# Tuning a minibinder against an MmcQ-like protein

Our target is an MmcQ-like protein: MDDSAFRDYCLGLPGAFEDHPFGPGATVFKVAGSPEGRVKMFALLWDGSDPARANLKCEPILADQLRAAHPEITPGYHMSKKHWNTVACAGSLDDATVRDLIEDSYDLVVESLPKAERERLGWKGLTRG

We start from this minibinder: SHFSGEELKLMLKFKKNLIKNLEKQEKAYIQEVKENGFTKSAYRRYQRDRRSYIDTFILLFFQ

The two are predicted to dock like this:
Amino acid sequence: MDDSAFRDYCLGLPGAFEDHPFGPGATVFKVAGSPEGRVKMFALLWDGSDPARANLKCEPILADQLRAAHPEITPGYHMSKKHWNTVACAGSLDDATVRDLIEDSYDLVVESLPKAERERLGWKGLTRG
Amino acid sequence: SHFSGEELKLMLKFKKNLIKNLEKQEKAYIQEVKENGFTKSAYRRYQRDRRSYIDTFILLFFQ
């Protein structure tokens, strides 16, 4: 999966938007349930990587299993290594798997929002609703 | 752990750009108040945008 496809998929999620808090080099994907609601990052894309290279949130036990199974998945670069992975979106990771990892990260972040804001997003999730 | 030379260079670049963006947010907010007066909603959005930028930097480099 290239940078453009990664970006387009993130921006297709409910309430998602991109930002560049650090200027060139990284694109940050955030979600908010309302204009005055809490803003949370669910993905960071390292700009200009080919294949796409991104930081995604992950359940700690699943993160350990994914790293053991996929050399393209490593502990999050300078982020909580228990909760974040760095994902090189190529090799053993097909586009469908990358999209599932994006949605898993988005799910975890949206679950941290107040119930009313989660409901405004209308997000049902892949496996949790 | 301690930053490597490359990691320190990246952190310092992102910090410099973060500071520029925080100043831009502050200037835009000051202009908003000058033109339209103080409102709680504009202040809350400004504080949340500022907090989001700082939290992303901390999460990336210091978590």
């Amino acid at each position: 999966m290239d940078d453009s496809a990664f970006r387009d998929y993130c921006l297709g999620l409910p309430g998602a938007f991109e930002d560049h808090p650090f200027g060139p080099g990284a694109t940050v994907f955030k979600v908010a349930g309302s204009p005055e609601g809490r803003v949370k990052m669910f993905a960071l894309l390292w700009d200009g990587s080919d294949p796409a290279r991104a930081n995604l949130k992950c359940e700690p036990i699943l993160a350990d299993q994914l790293r053991a199974a996929h050399p393209e998945i490593t502990p999050g670069y300078h982020m909580s290594k228990k909760h974040w992975n760095t994902v090189a979106c190529a090799g053993s990771l097909d586009d469908a798997t990358v999209r599932d990892l994006i949605e898993d990260s988005y799910d975890l972040v949206v679950e941290s929002l107040p119930k009313a804001e989660r409901e405004r997003l209308g997000w049902k999730g892949l496996t949790r609703g | 752990s301690h930053f490597s030379g490359e990691e320190l260079k990246l952190m310092l670049k992102f910090k410099k750009n973060l500071i520029k963006n925080l100043e831009k947010q502050e200037k835009a907010y000051i202009q908003e108040v000058k033109e339209n007066g103080f409102t709680k909603s504009a202040y809350r959005r400004y504080q949340r945008d500022r907090r989001s930028y700082i939290d992303t930097f901390i999460l990336l480099f210091f978590q």

Every structure and binding effect here is a model's informed guess, not a measurement.

## 1. F3L+K13R+L60M

With F3L+K13R+L60M, the binder is predicted to bind less readily, so the starting design remains our current lead. On binder helix 2, Leu60 rests against target Leu44, Trp46 and Met79. Methionine keeps those partners, adding target Phe22 and a backbone hydrogen bond with Met79. Binder positions 3 and 13 hardly engage the target in either form, so the contacts don't explain the loss.

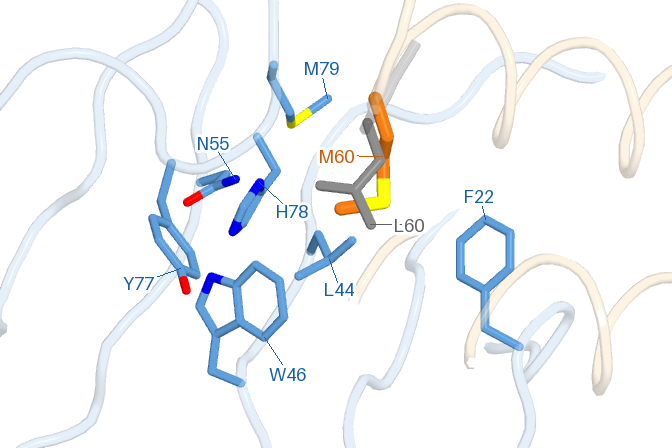
L60M, with the old side chain gray, the new one orange, and target residues including Phe22, Leu44, Trp46 and Met79 blue. In every panel, a dashed line is a polar contact in that particular model; the text follows the consensus of the predictions, so the two can differ.

## 2. R48M

The R48M variant is predicted to bind more strongly, and it becomes the current lead. This helix 2 side chain shifts along a target loop, from Glu36 and Gly37 to Gly37 and Arg38. Nearby, binder Ser41, Arg45 and Arg51 gain contacts with target Glu36, Pro35 and Arg38, respectively. Removing a positive charge from this arginine-rich stretch of the binder may let the loop settle closer.

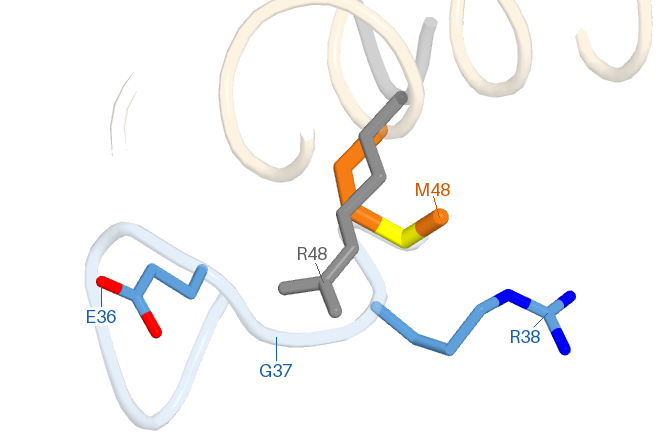
R48M beside target Glu36, Gly37 and Arg38.

## 3. S41E+Y53D

For predicted binding, S41E+Y53D is beneficial, and we keep both helix 2 substitutions. Binder Tyr53 hydrogen-bonds to target Asp19, whereas Asp53 forms a salt bridge with target Lys30, at the price of sitting near Asp19's like charge. Binder position 41 trades its hydrogen bond to target Glu36 for packing, and binder Asn21 loses its bonds to the target backbone. The salt bridge may outweigh these costs, but we can't credit either substitution alone.

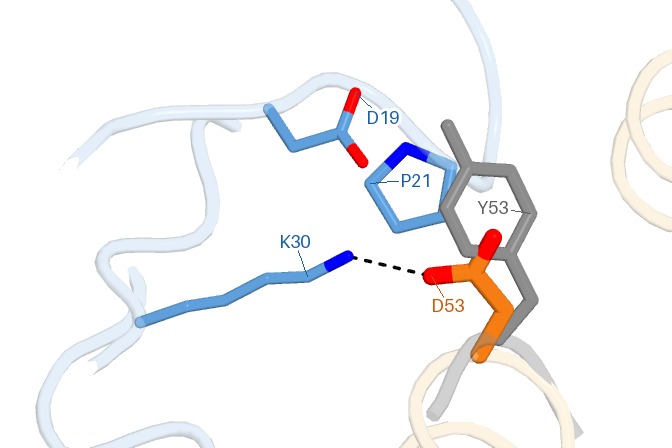
Y53D with target Asp19, Pro21 and Lys30.

## 4. L18A

Per the model, L18A probably impairs recognition, so we keep leucine. Both side chains reach target Phe22 from helix 1, but alanine offers the ring much less hydrophobic surface, a plausible reason for the loss. Other contacts shift too, with binder Leu10 leaving target Trp46.

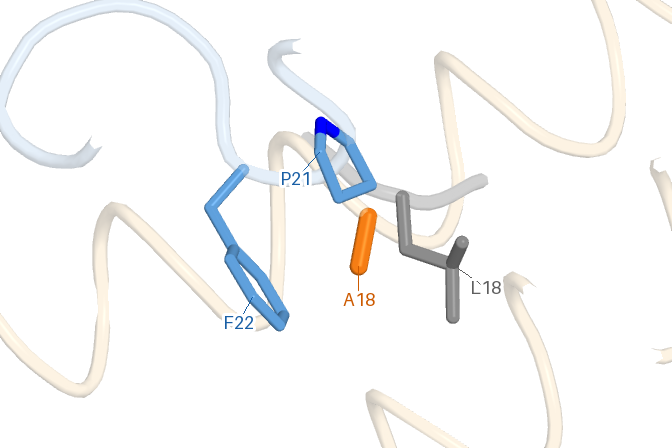
L18A next to target Pro21 and Phe22.

## 5. D49W+L59M

Carrying D49W+L59M, the modelled complex appears less stable than with the current lead, and we drop both. On helix 2, Asp49 only grazes target Val39, while tryptophan reaches target Phe17 and Asp19. Binder Met59 lies against target Met79 and Trp84, just as leucine does. Notice that the variant gains contacts, which leaves its decline unexplained.

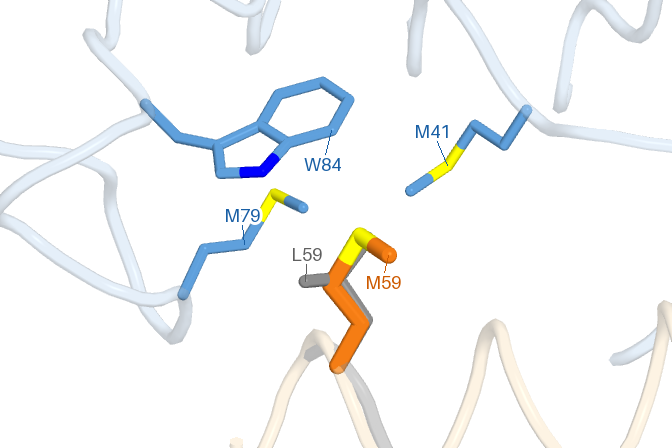
L59M among target Met41, Met79 and Trp84.

## 6. R51Q

Applied to this binder, R51Q is predicted to be neutral, so the current lead stands. Arg51, on helix 2, sits near the like-charged target Arg38. Glutamine should remove that repulsion, but it finds no lasting contact of its own.

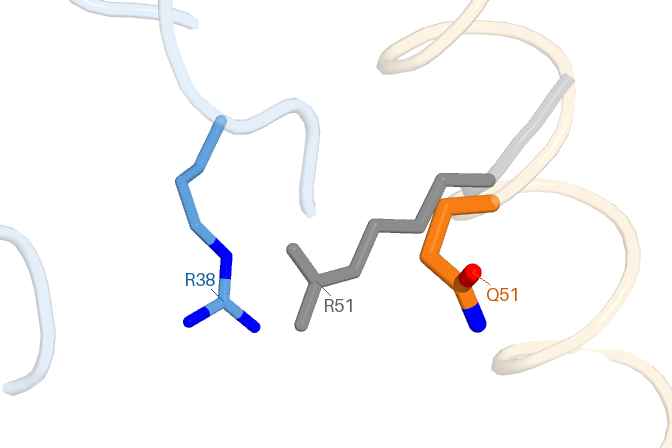
R51Q near target Arg38.

## 7. F14M+R45N

Given F14M+R45N, the binder is expected to engage less readily, and we keep neither. On helix 1, Phe14 nestles against target Phe22, Ala26 and Trp46, and methionine loses the Ala26 contact. On helix 2, Asn45 gives up arginine's salt bridge to target Glu36. Poorer hydrophobic filling, the missing charge pair, or both could be responsible.

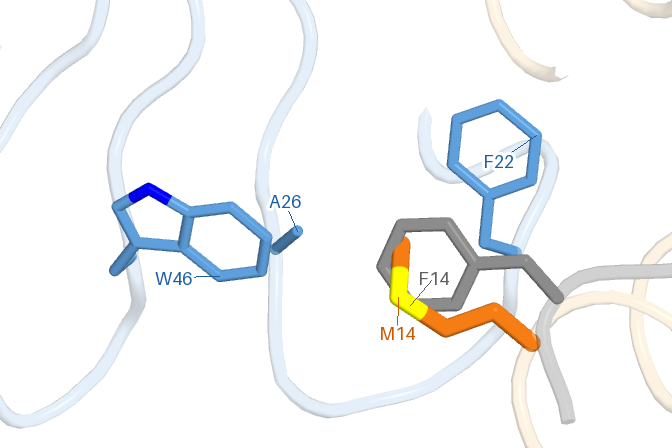
F14M facing target Phe22, Ala26 and Trp46.

## 8. S52F+F61G

The S52F+F61G variant is expected to bind far more weakly than the current lead, so we discard it. The model can't place it reliably, which leaves us only the old contacts. Binder Ser52 hydrogen-bonds to the backbone of target Val39, and binder Phe61 leans on target His78. Phenylalanine at 52 would lose that bond and might crowd the site, while glycine removes a ring and may loosen the end of helix 2.

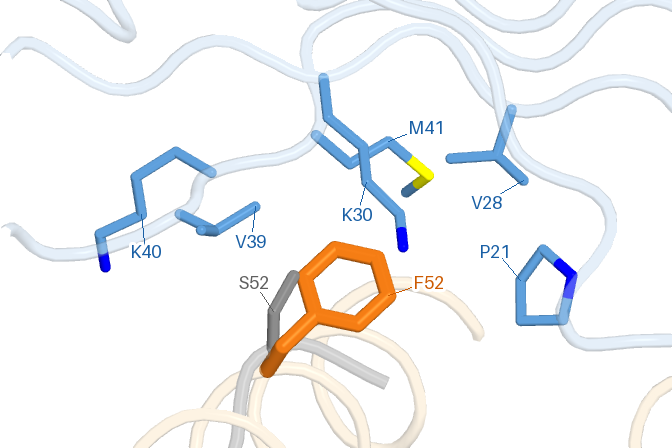
S52F amid target residues including Val28, Lys30, Val39 and Met41.

## 9. E7Q+L18K+L60Q

For computed binding, E7Q+L18K+L60Q is severely detrimental, and none of it goes forward. In the current lead, Glu7 touches target His78, both leucines touch target Phe22, and Leu60 also meets target Leu44 and Met79. The variant has no trustworthy pose, but burying polar groups against that hydrophobic patch is a likely penalty.

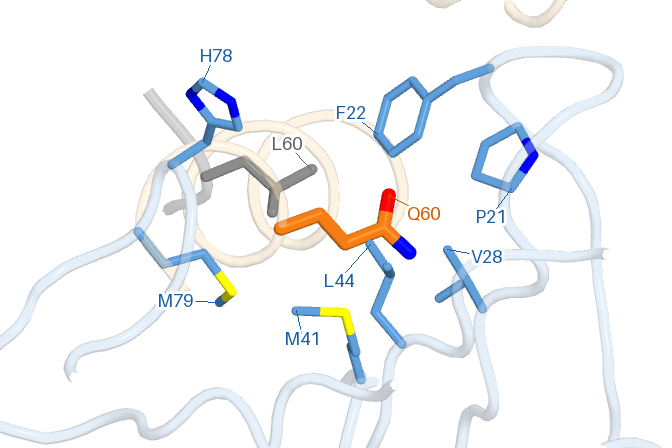
L60Q laid onto the earlier design's pose, with target residues including Phe22, Leu44 and Met79.

## 10. E7D

According to the model, E7D probably leaves recognition intact, and we stay with glutamate. Early in helix 1, Glu7 rests on target His78, while the shorter aspartate hydrogen-bonds to both His78 and neighbouring Tyr77. Why no gain? Perhaps those bonds merely replace bonds to water.

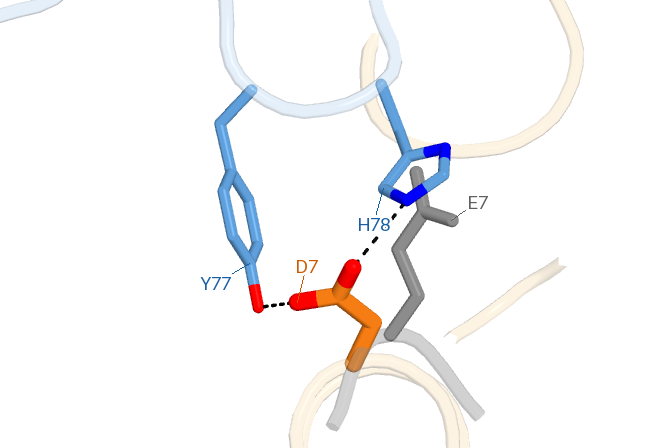
E7D alongside target Tyr77 and His78.

## 11. Q31K

With Q31K, the predicted complex appears about as stable as before, so we retain Gln31. Neither side chain at this helix 1 position makes a persistent target contact, which fits the result.

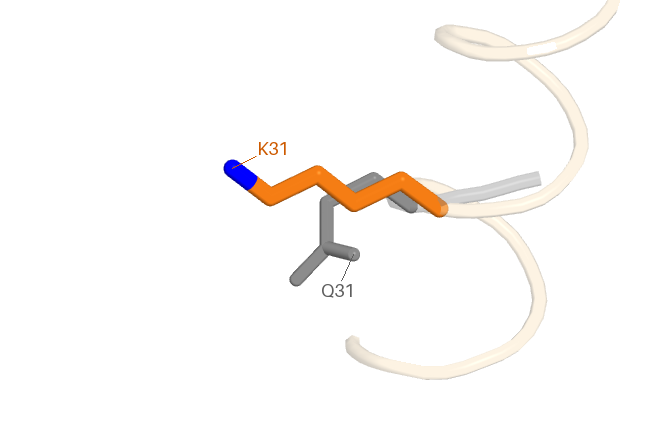
Q31K, with no target residue close enough to draw.

## 12. F14P

In this binder, F14P is predicted to be highly detrimental to binding, so Phe14 stays. No dependable bound structure emerges. Proline removes the ring that meets target Phe22, Ala26 and Trp46, and, lacking a backbone amide hydrogen, it probably disrupts helix 1 as well.

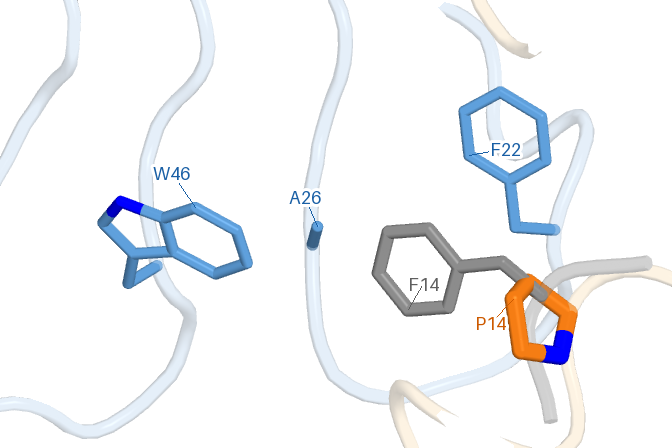
F14P with target Phe22, Ala26 and Trp46.

## 13. R44N

Bearing R44N, the binder is expected to bind much as before, and the current lead is unchanged. Arg44, on helix 2, hydrogen-bonds to the backbone of target Glu36. Asparagine loses the bond but still touches that residue, suggesting the bond contributes little.

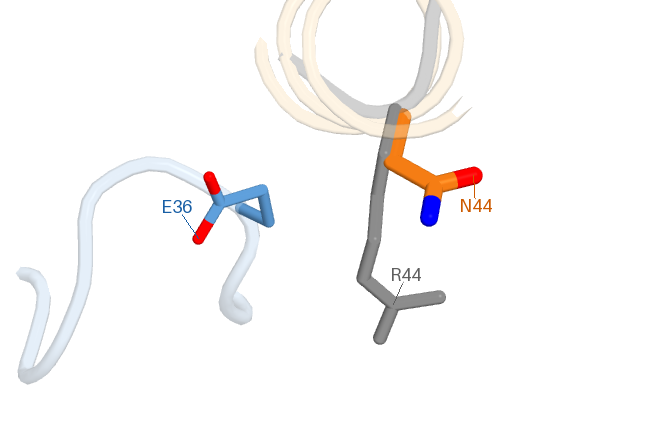
R44N beside target Glu36.

## 14. N21Q+R44K+D55E

The N21Q+R44K+D55E variant is predicted to show stronger binding, and all three substitutions join the current lead. On helix 1, Asn21 only brushes target Pro21, whereas glutamine settles against it and hydrogen-bonds to target Asp19. On helix 2, Asp55 has no regular partner, but glutamate forms a salt bridge with target Arg38. Binder Lys44 still touches target Glu36, without arginine's hydrogen bond. An extra methylene at 21 and 55 plausibly brings polar partners within reach, though no variant separates the three effects.

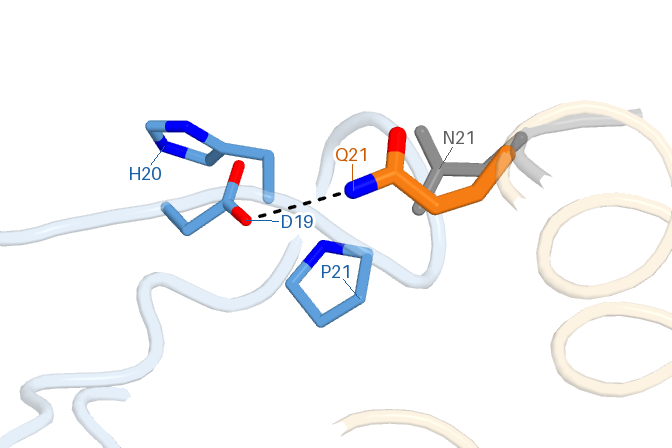
N21Q near target Asp19, His20 and Pro21.

## 15. R51Q

For modelled binding, R51Q is neutral in this background too, and we leave it out. Binder Arg51 now lies against target Arg38 despite their like charges. Glutamine scarcely reaches it, and binder Glu55 switches its salt bridge from target Arg38 to Lys40, perhaps an even trade.

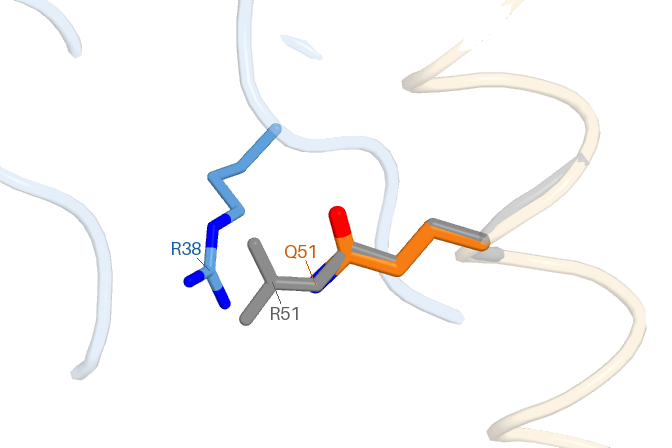
R51Q with target Arg38.

## 16. F14L+D49I+E55S

Per the model, F14L+D49I+E55S probably impairs recognition severely, so we set it aside. Its placement is too uncertain to read new contacts. It removes the binder's ring beside target Phe22, Ala26 and Trp46, along with the charge paired to target Arg38, while binder Asp49 has little contact to lose. The ring and the charge are natural suspects, but we can't apportion blame.

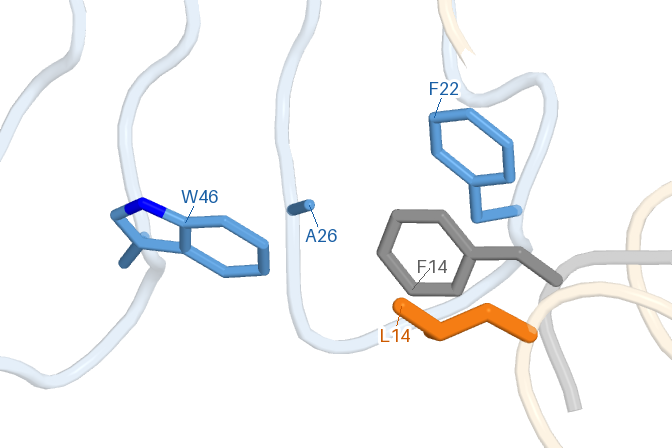
F14L opposite target Phe22, Ala26 and Trp46.

## What this target wants

Our best design carries N21Q+S41E+R44K+R48M+Y53D+D55E, has a confidently modelled interface, and is predicted to bind far better than the start.

Here is its sequence: SHFSGEELKLMLKFKKNLIKQLEKQEKAYIQEVKENGFTKEAYKRYQMDRRSDIETFILLFFQ

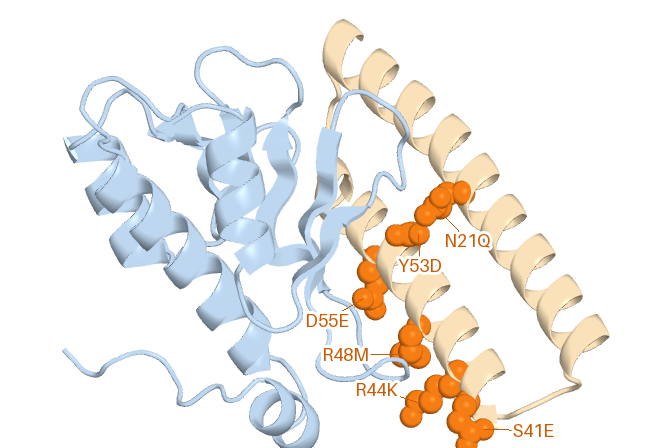
The final complex, target pale blue and binder pale orange, with side chains that differ from the start as orange spheres.

The predictions favor a hydrophobic core around target Phe22, built from binder Phe14, Leu18, Thr56, Phe57 and Leu60. Binder Leu10, Leu59 and Phe61 extend it over target Trp46, His78, Met79 and Trp84. Leucine beats alanine at 18, and every variant replacing Phe14 or Leu60 fares worse, although most carry other substitutions.

Around that core, the predictions favor methionine over arginine at 48, beside target Gly37 and Arg38. They also favor, within combined substitutions, polar side chains that reach a partner: binder Gln21 to target Asp19, binder Asp53 to target Lys30, and binder Glu55 to target Arg38. Binder Arg45, paired with target Glu36, and the binder's small, hydrogen-bonding Ser52 seem worth preserving, while positions 7, 31, 44 and 51 tolerate the single substitutions tried.

Finally, the predictions argue against proline within the binding helix, against smaller or polar side chains in the core, and against assuming that more contacts make a better design.